How does a small protein grip a surface where greasy side chains lie among acids and hydroxyl groups? That is the problem posed by this site on an acyl carrier protein from a Deltaproteobacteria bacterium, which spans both helices and loops. All structures and effects on binding described here come from computation, not experiment.

Target sequence: MELEQATPTRQAVRKRLAILMHEIAGVPLEQITETASVDNEIQMESVAFTELQVAIEEEYQIEIDPILILELNGFGAIADYVHGRIINGNGGHEQQPG

Starting binder, a 79-residue helical miniprotein: SIDIKKAYEEAKRVYEASFGASEAELQAYLIQLYYIESRLRRALGEAKDPKIIAELESALNQIDKWEKDVGDRILALRQ

Predicted starting complex, target first:
């Protein structure tokens, strides 16, 4: 069976990522806002962080860099990074015109 | 705020679990140590109380040693 999946929007990735953080790490959904950070509102056990990485990679069939996730720190930036990896992994680079 | 003792004990459990682990498992454990370190280093950058700073520095010093040891073991397995 060939799964024809539309490329998810930035908003769809944000919504799904928040759900994964909630389901895997128990992060309350109301705390996962655009400015939430791994340091504060999105706290989890270290094993949950690696489980979240795997869940994202398997759902979207991408590879993400967990060190970059930690450097980005903020939910909005992390979601944009994940969305960018999805776009690049699903058939091409999205480049912003200069 | 960060619970330094809880974070340190989590790092210790991760390190102790790494003994005898495969290369793939060691890589996952190293990422878990980096996660804990990242949170503690951000807390250190914001800390003002000298007692909190000293506690953070002590925990980070030990976690850095654990990360080095795990990293060295990964490299050894690749040889």
């Amino acid at each position: 069976m060939e799964l024809e999946q539309a490329t998810p929007t930035r908003q769809a990735v944000r919504k799904r990522l928040a759900i994964l953080m909630h389901e895997i790490a128990g992060v309350p959904l109301e705390q996962i806002t655009e400015t939430a950070s791994v340091d504060n509102e999105i706290q989890m056990e270290s094993v949950a962080f690696t489980e979240l990485q795997v869940a994202i990679e398997e759902e979207y069939q991408i590879e993400i860099d967990p060190i970059l996730i930690l450097e980005l720190n903020g939910f909005g930036a992390i979601a944009d990074y994940v969305h960018g990896r999805i776009i690049n992994g699903n058939g091409g680079h999205e480049q912003q015109p200069g | 705020s960060i619970d330094i003792k809880k974070a340190y004990e989590e790092a210790k459990r991760v390190y102790e679990a790494s003994f005898g682990a495969s290369e793939a498992e060691l890589q996952a454990y190293l990422i878990q140590l980096y996660y804990i370190e990242s949170r503690l280093r951000r807390a250190l950058g914001e800390a003002k109380d000298p007692k909190i700073i000293a506690e953070l520095e002590s925990a980070l010093n030990q976690i850095d040693k654990w990360e080095k040891d795990v990293g060295d073991r990964i490299l050894a397995l690749r040889q």

Each trial changes the binder, working from the best design so far, called the template.

What does proline in place of Lys5, in the binder's first helix, do?

Prediction: The change is predicted to be neutral, and the template stays. Neither residue keeps contact with the target, and proline is probably tolerated because it falls near the start of the helix.

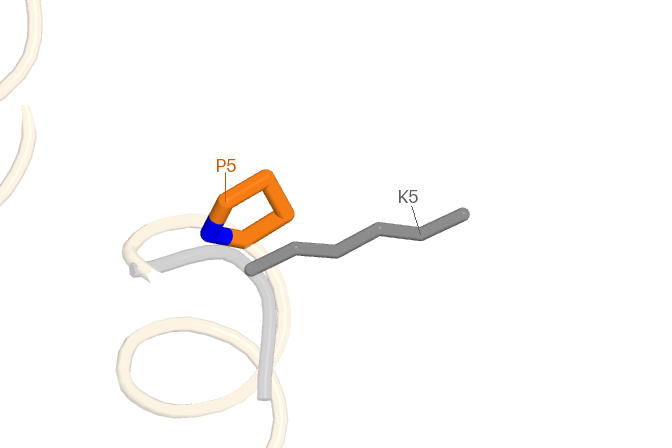
Proline in place of Lys5, with no target residue nearby; close-ups show old side chains in gray, new ones in orange and target residues in blue. The close-ups each come from a single predicted structure, whose polar contacts are dashed; a bond that most other predictions lack is treated as absent in the text.

What about glycine in place of Ala28, in the second helix?

Prediction: This is expected to hurt, and the model can no longer place the binder confidently. Ala28 only grazes the target's Thr50. Glycine removes that touch and may also loosen the helix.

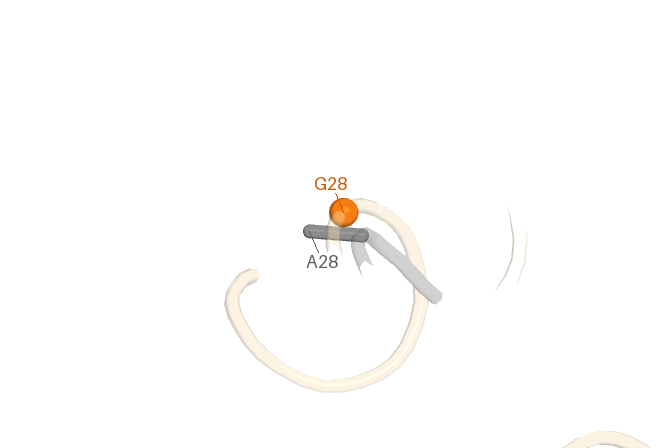
Glycine in place of Ala28, with no target residue close enough to draw.

How does arginine in place of Glu10 fare?

Prediction: The variant is predicted to bind far more weakly, with no dependable pose. Glu10 lies near the target's Glu45, so a positive charge looks attractive. But it also hydrogen-bonds to the target's Ser46, including its backbone, and those bonds seem to outweigh the repulsion.

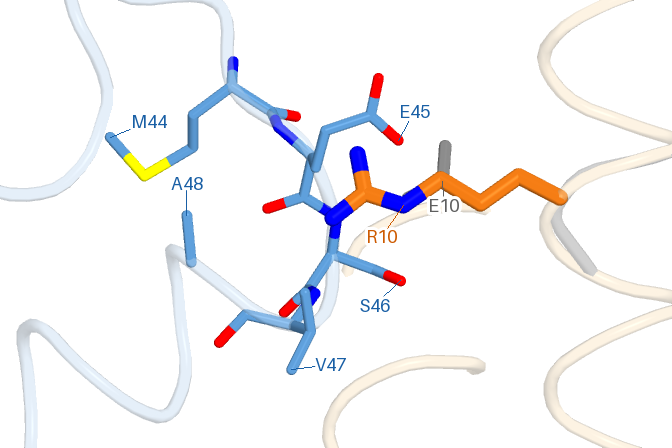
Arginine in place of Glu10, overlaid on the template pose near target Glu45 and Ser46.

What follows from aspartate in place of Glu10 and alanine in place of Ile36?

Prediction: The pair is expected to hurt badly, leaving the docking uncertain. Both original residues meet the target's Ser46. Aspartate keeps the charge with less reach, and alanine offers less packing surface; either could be responsible.

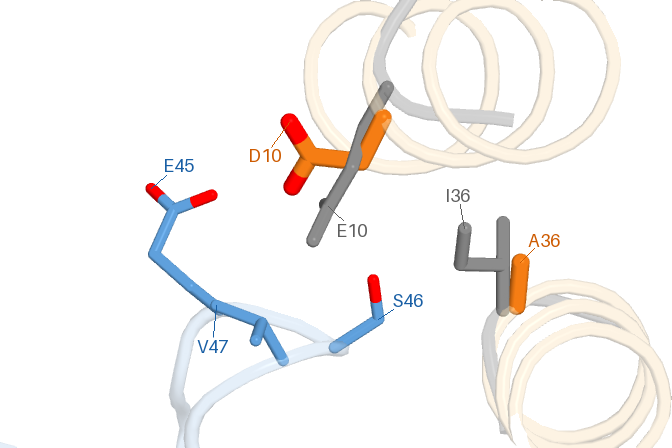
Aspartate in place of Glu10 and alanine in place of Ile36, overlaid on the template pose near target Ser46.

What happens with arginine in place of Ile31?

Prediction: This is a much poorer predicted binder, without a settled pose. Ile31 rests against the target's Phe49, Thr50 and Pro66, a largely nonpolar patch where burying a charge is probably costly.

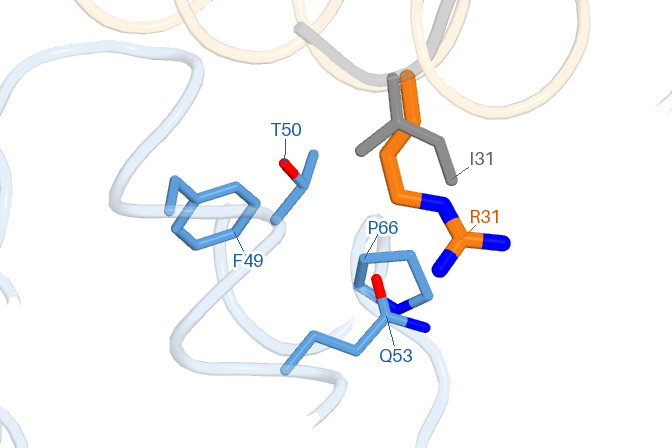
Arginine in place of Ile31, overlaid on the template pose near target Phe49, Thr50 and Pro66.

And valine in place of Ile36, with alanine in place of Arg42?

Prediction: The design is far less likely to bind, by the model, which finds no reliable pose. Arg42 forms a salt bridge with the target's Asp39, lies against its Asn73 and hydrogen-bonds to the backbone of its Leu70. Alanine can make neither polar bond, though trimming Ile36 may also contribute.

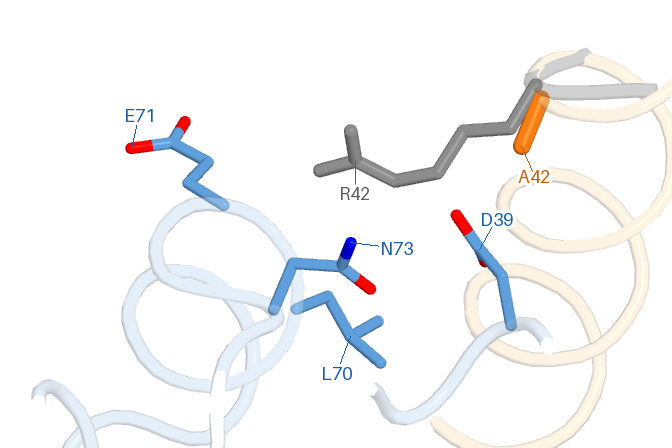
Alanine in place of Arg42, overlaid on the template pose near target Asp39, Leu70 and Asn73.

How does glutamine in place of Arg42 do alone?

Prediction: It is predicted to be strongly deleterious, and the pose becomes uncertain. Glutamine can donate hydrogen bonds but is shorter and uncharged, which suggests that spanning the target's Asp39 and Leu70 takes arginine's reach, its charge or both.

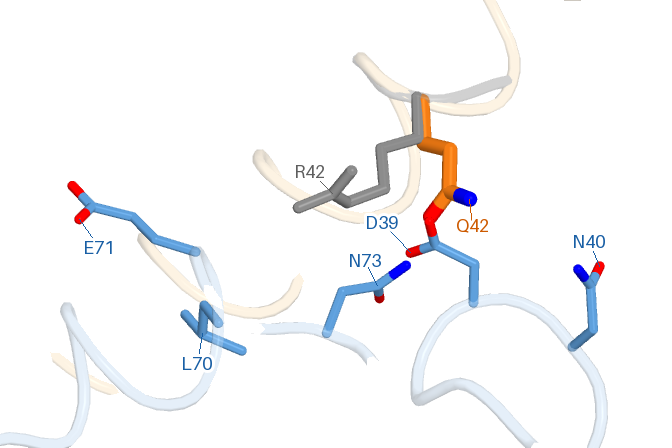
Glutamine in place of Arg42, overlaid on the template pose near target Asp39, Leu70 and Asn73.

What of isoleucine in place of Tyr35 and lysine in place of Arg42?

Prediction: Much weaker binding is predicted, with no clear docking. Tyr35 nestles among the target's Val38, Met44, Ser46, Phe49 and Leu70, and hydrogen-bonds to the Met44 backbone. Isoleucine lacks its ring and hydroxyl, while lysine keeps arginine's charge without its forked tip. The two effects cannot be separated.

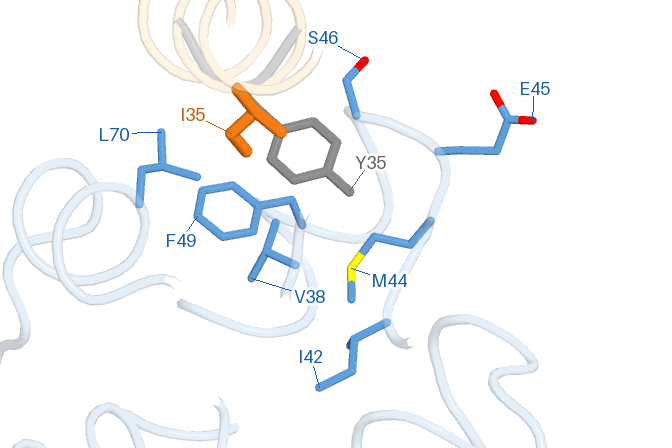
Isoleucine in place of Tyr35, overlaid on the template pose near target Val38, Met44, Phe49 and Leu70.

What comes of isoleucine in place of Val14 and threonine in place of Ile52?

Prediction: The changes are expected to hurt, and confidence in the pose is lost. Val14 just brushes the target's Ser46, and Ile52, in the third helix, has no lasting target contact. These contacts explain little; the binder's own packing may be disturbed.

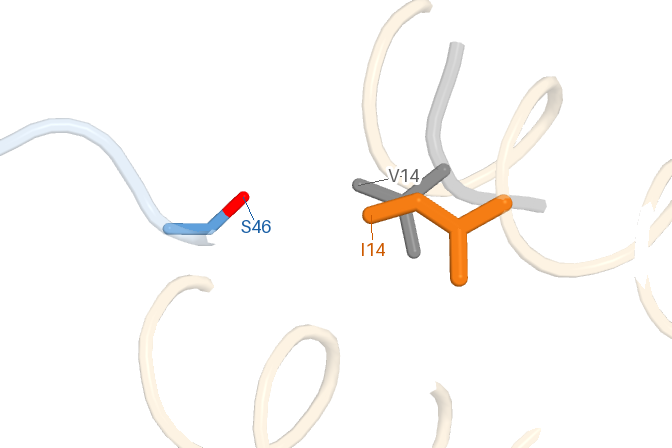
Isoleucine in place of Val14, beside target Ser46.

Suppose we put alanine in place of Lys6 and leucine in place of Glu10?

Prediction: A far poorer predicted binder results, with no firm placement. Lys6 does not engage the target. Leucine removes the repulsion from the target's Glu45, but its side chain cannot hydrogen-bond to the target's Ser46, a plausible though unisolated cause.

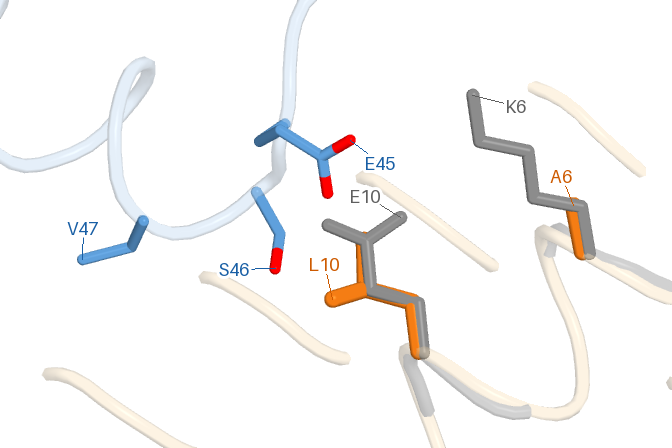
Alanine in place of Lys6 and leucine in place of Glu10, overlaid on the template pose near target Glu45 and Ser46.

How do histidine in place of Ile31 and methionine in place of Gln32 fare?

Prediction: Together they are predicted to be highly deleterious, and no convincing pose emerges. Histidine would bring polarity to the patch around the target's Phe49. Gln32 lies across the target's Ser46, Val47 and Thr50, where methionine may fit differently.

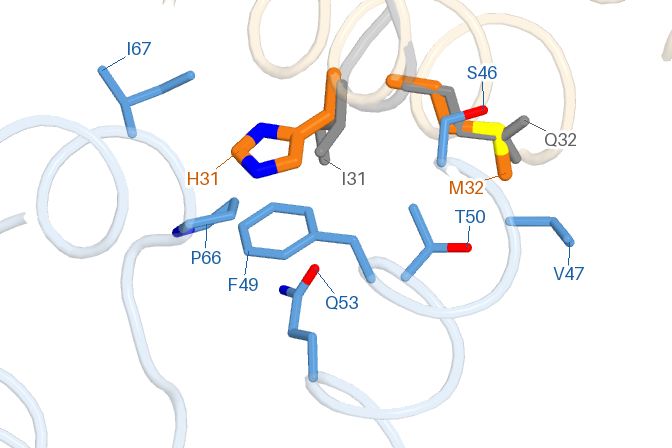
Histidine in place of Ile31 and methionine in place of Gln32, overlaid on the template pose near target Ser46, Phe49 and Thr50.

What does valine in place of Ala28 do?

Prediction: The variant is predicted to bind more tightly and becomes the template. Valine sits snugly against the target's Thr50, which alanine only grazed, and the binder's Gln32 gains a hydrogen bond to that threonine. Glycine, alanine and valine rank in order of size, suggesting a small gap to fill.

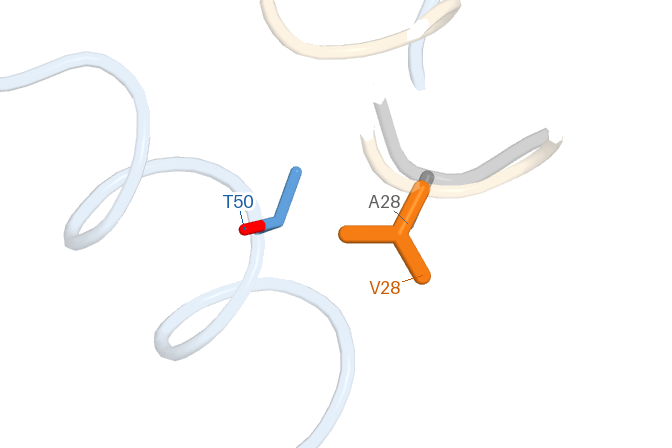
Valine in place of Ala28, beside target Thr50.

What about serine in place of Glu37, with lysine in place of Arg73?

Prediction: This design is much less likely to bind, by the model, and its pose is unresolved. Neither original residue steadily touches the target, so the contacts offer no explanation.

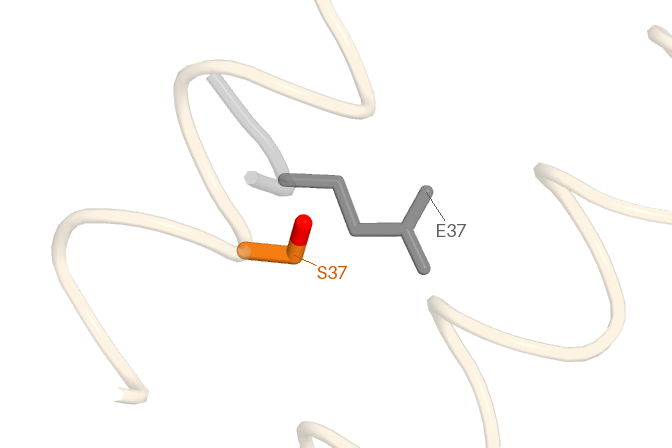
Serine in place of Glu37, with no target residue nearby.

And proline in place of Lys5, with serine in place of Glu37?

Prediction: The pair is expected to hurt greatly, with no trustworthy pose. Neither position holds a target contact. Proline was neutral in the earlier template, which casts suspicion on the serine.

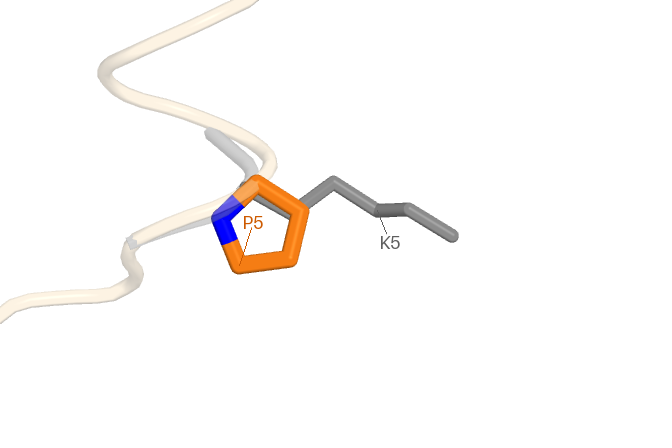
Proline in place of Lys5, overlaid on the template pose with no target residue nearby.

What does serine in place of Glu37 do by itself?

Prediction: Binding is predicted to be far weaker, and the docking is uncertain. This change thus suffices for a large loss in this template, although Glu37 has no steady target partner. An indirect effect within the binder is possible.

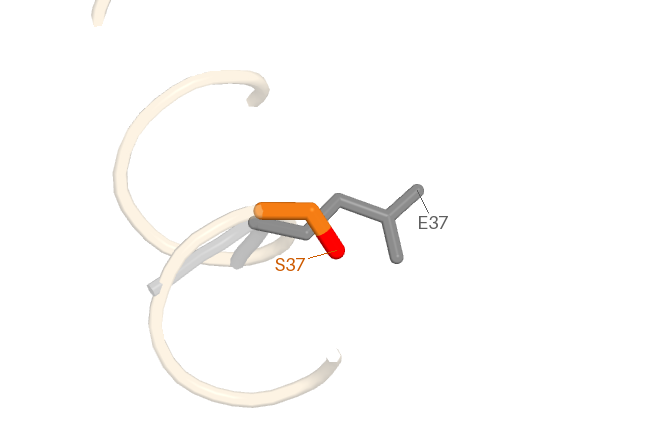
Serine in place of Glu37, overlaid on the template pose with no target residue nearby.

What happens with phenylalanine in place of both Glu10 and Gln32?

Prediction: The outcome is a much poorer predicted binder that the model cannot dock reliably. The rings cannot reproduce the hydrogen bonds to the target's Ser46 and Thr50, and may crowd that helix.

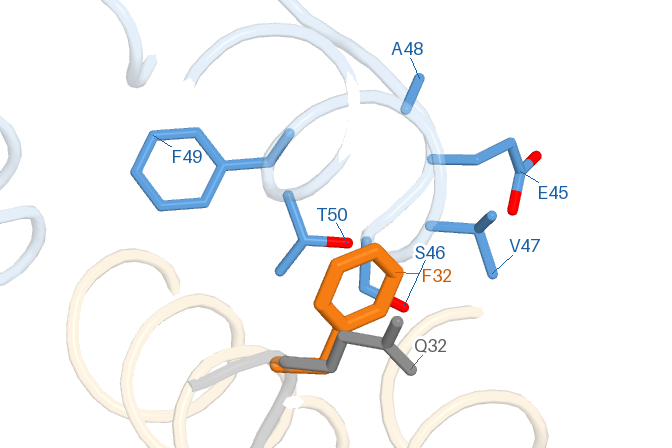
Phenylalanine in place of Gln32, overlaid on the template pose near target Ser46, Val47 and Thr50.

How about tyrosine in place of Arg39 and lysine in place of Arg42?

Prediction: These changes are predicted to be severely deleterious, leaving no secure pose. In this template Arg39 leans on the target's Gln43 and hydrogen-bonds to it. Tyrosine may disrupt that, and lysine may be unable to link the target's Asp39 and Leu70. Neither is tested alone.

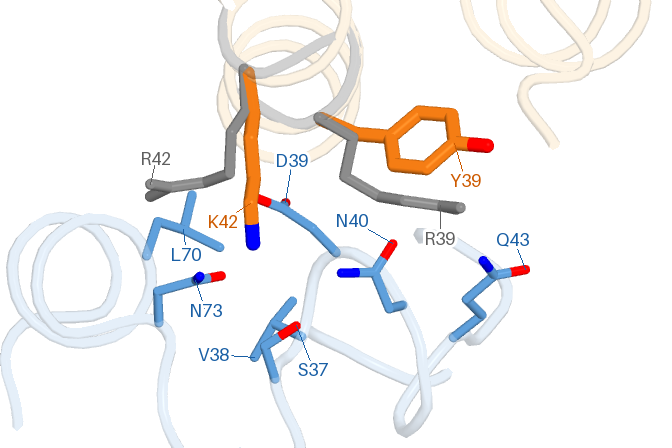
Tyrosine in place of Arg39 and lysine in place of Arg42, overlaid on the template pose near target Asp39, Gln43 and Leu70.

What follows from serine in place of Tyr34 and aspartate in place of Tyr35?

Prediction: The variant is far less likely to bind, by the model, and lacks a defined pose. Tyr34 covers the target's Ile67, and Tyr35 fills the area around its Met44 and Phe49. Small polar residues probably leave both surfaces bare, and aspartate adds charge to an already acidic neighborhood.

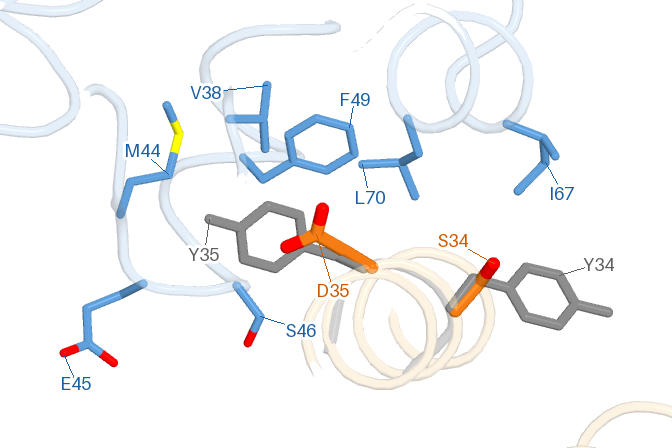
Serine in place of Tyr34 and aspartate in place of Tyr35, overlaid on the template pose near target Met44, Phe49 and Ile67.

What of serine in place of Glu37, with glutamine in place of Arg78?

Prediction: The design is predicted to bind much more tightly and becomes the template. Neither position steadily contacts the target before or after, so the interface does not explain the gain. Serine alone was expected to hurt and glutamine is never tried alone, so the credit belongs to the pair.

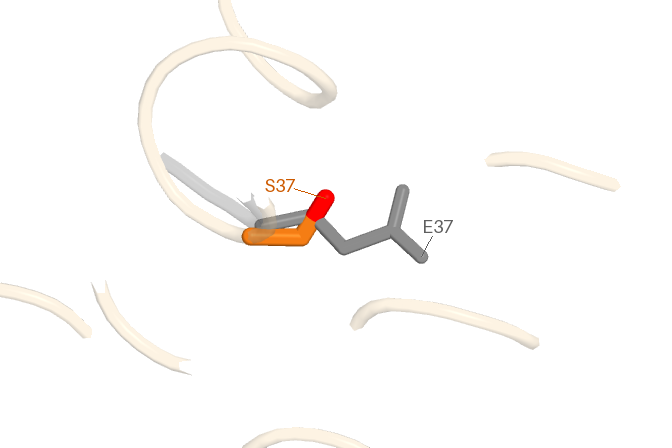
Serine in place of Glu37, with no target residue close enough to draw.

This is the best design overall, carrying Val28, Ser37 and Gln78. It is a far better predicted binder than the start, with a confidently modelled interface.

Final sequence: SIDIKKAYEEAKRVYEASFGASEAELQVYLIQLYYISSRLRRALGEAKDPKIIAELESALNQIDKWEKDVGDRILALQQ

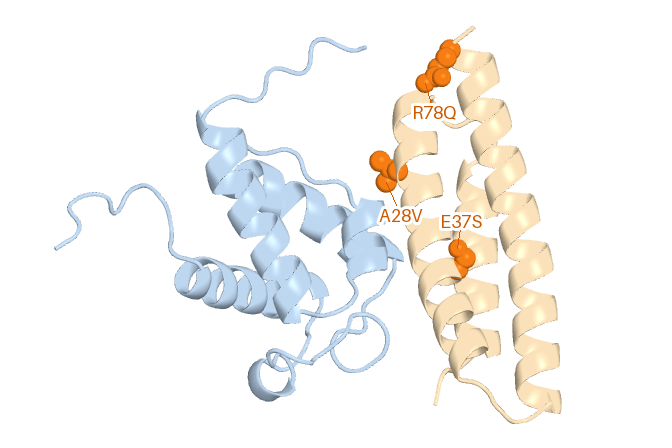
The final complex, with the target pale blue, the binder pale orange and the changed side chains as orange spheres.

What, then, does this target want? The predictions favor a binder helix that is nonpolar at its center: Ile31 against the target's Phe49 and Pro66, Val28 against its Thr50, and tyrosines at 34 and 35 covering its Ile67 and the area around its Met44. The binder's Ile36 and Ser38 add packing against the target's Ser46 and Leu70. Around these, the predictions favor well-placed polar groups: Glu10 bonding to the target's Ser46, Gln32 to its Thr50, and Arg42 to its Asp39 and Leu70 backbone.

They disfavor charge at binder position 31, glycine at 28, and replacing Glu10 or Arg42, even to relieve an apparent repulsion. Support for the tyrosines, Gln32 and Ile36 is less direct, as each is only changed in a pair. Away from the interface, the predictions favor Ser37 only alongside Gln78, so such changes are best judged in combination.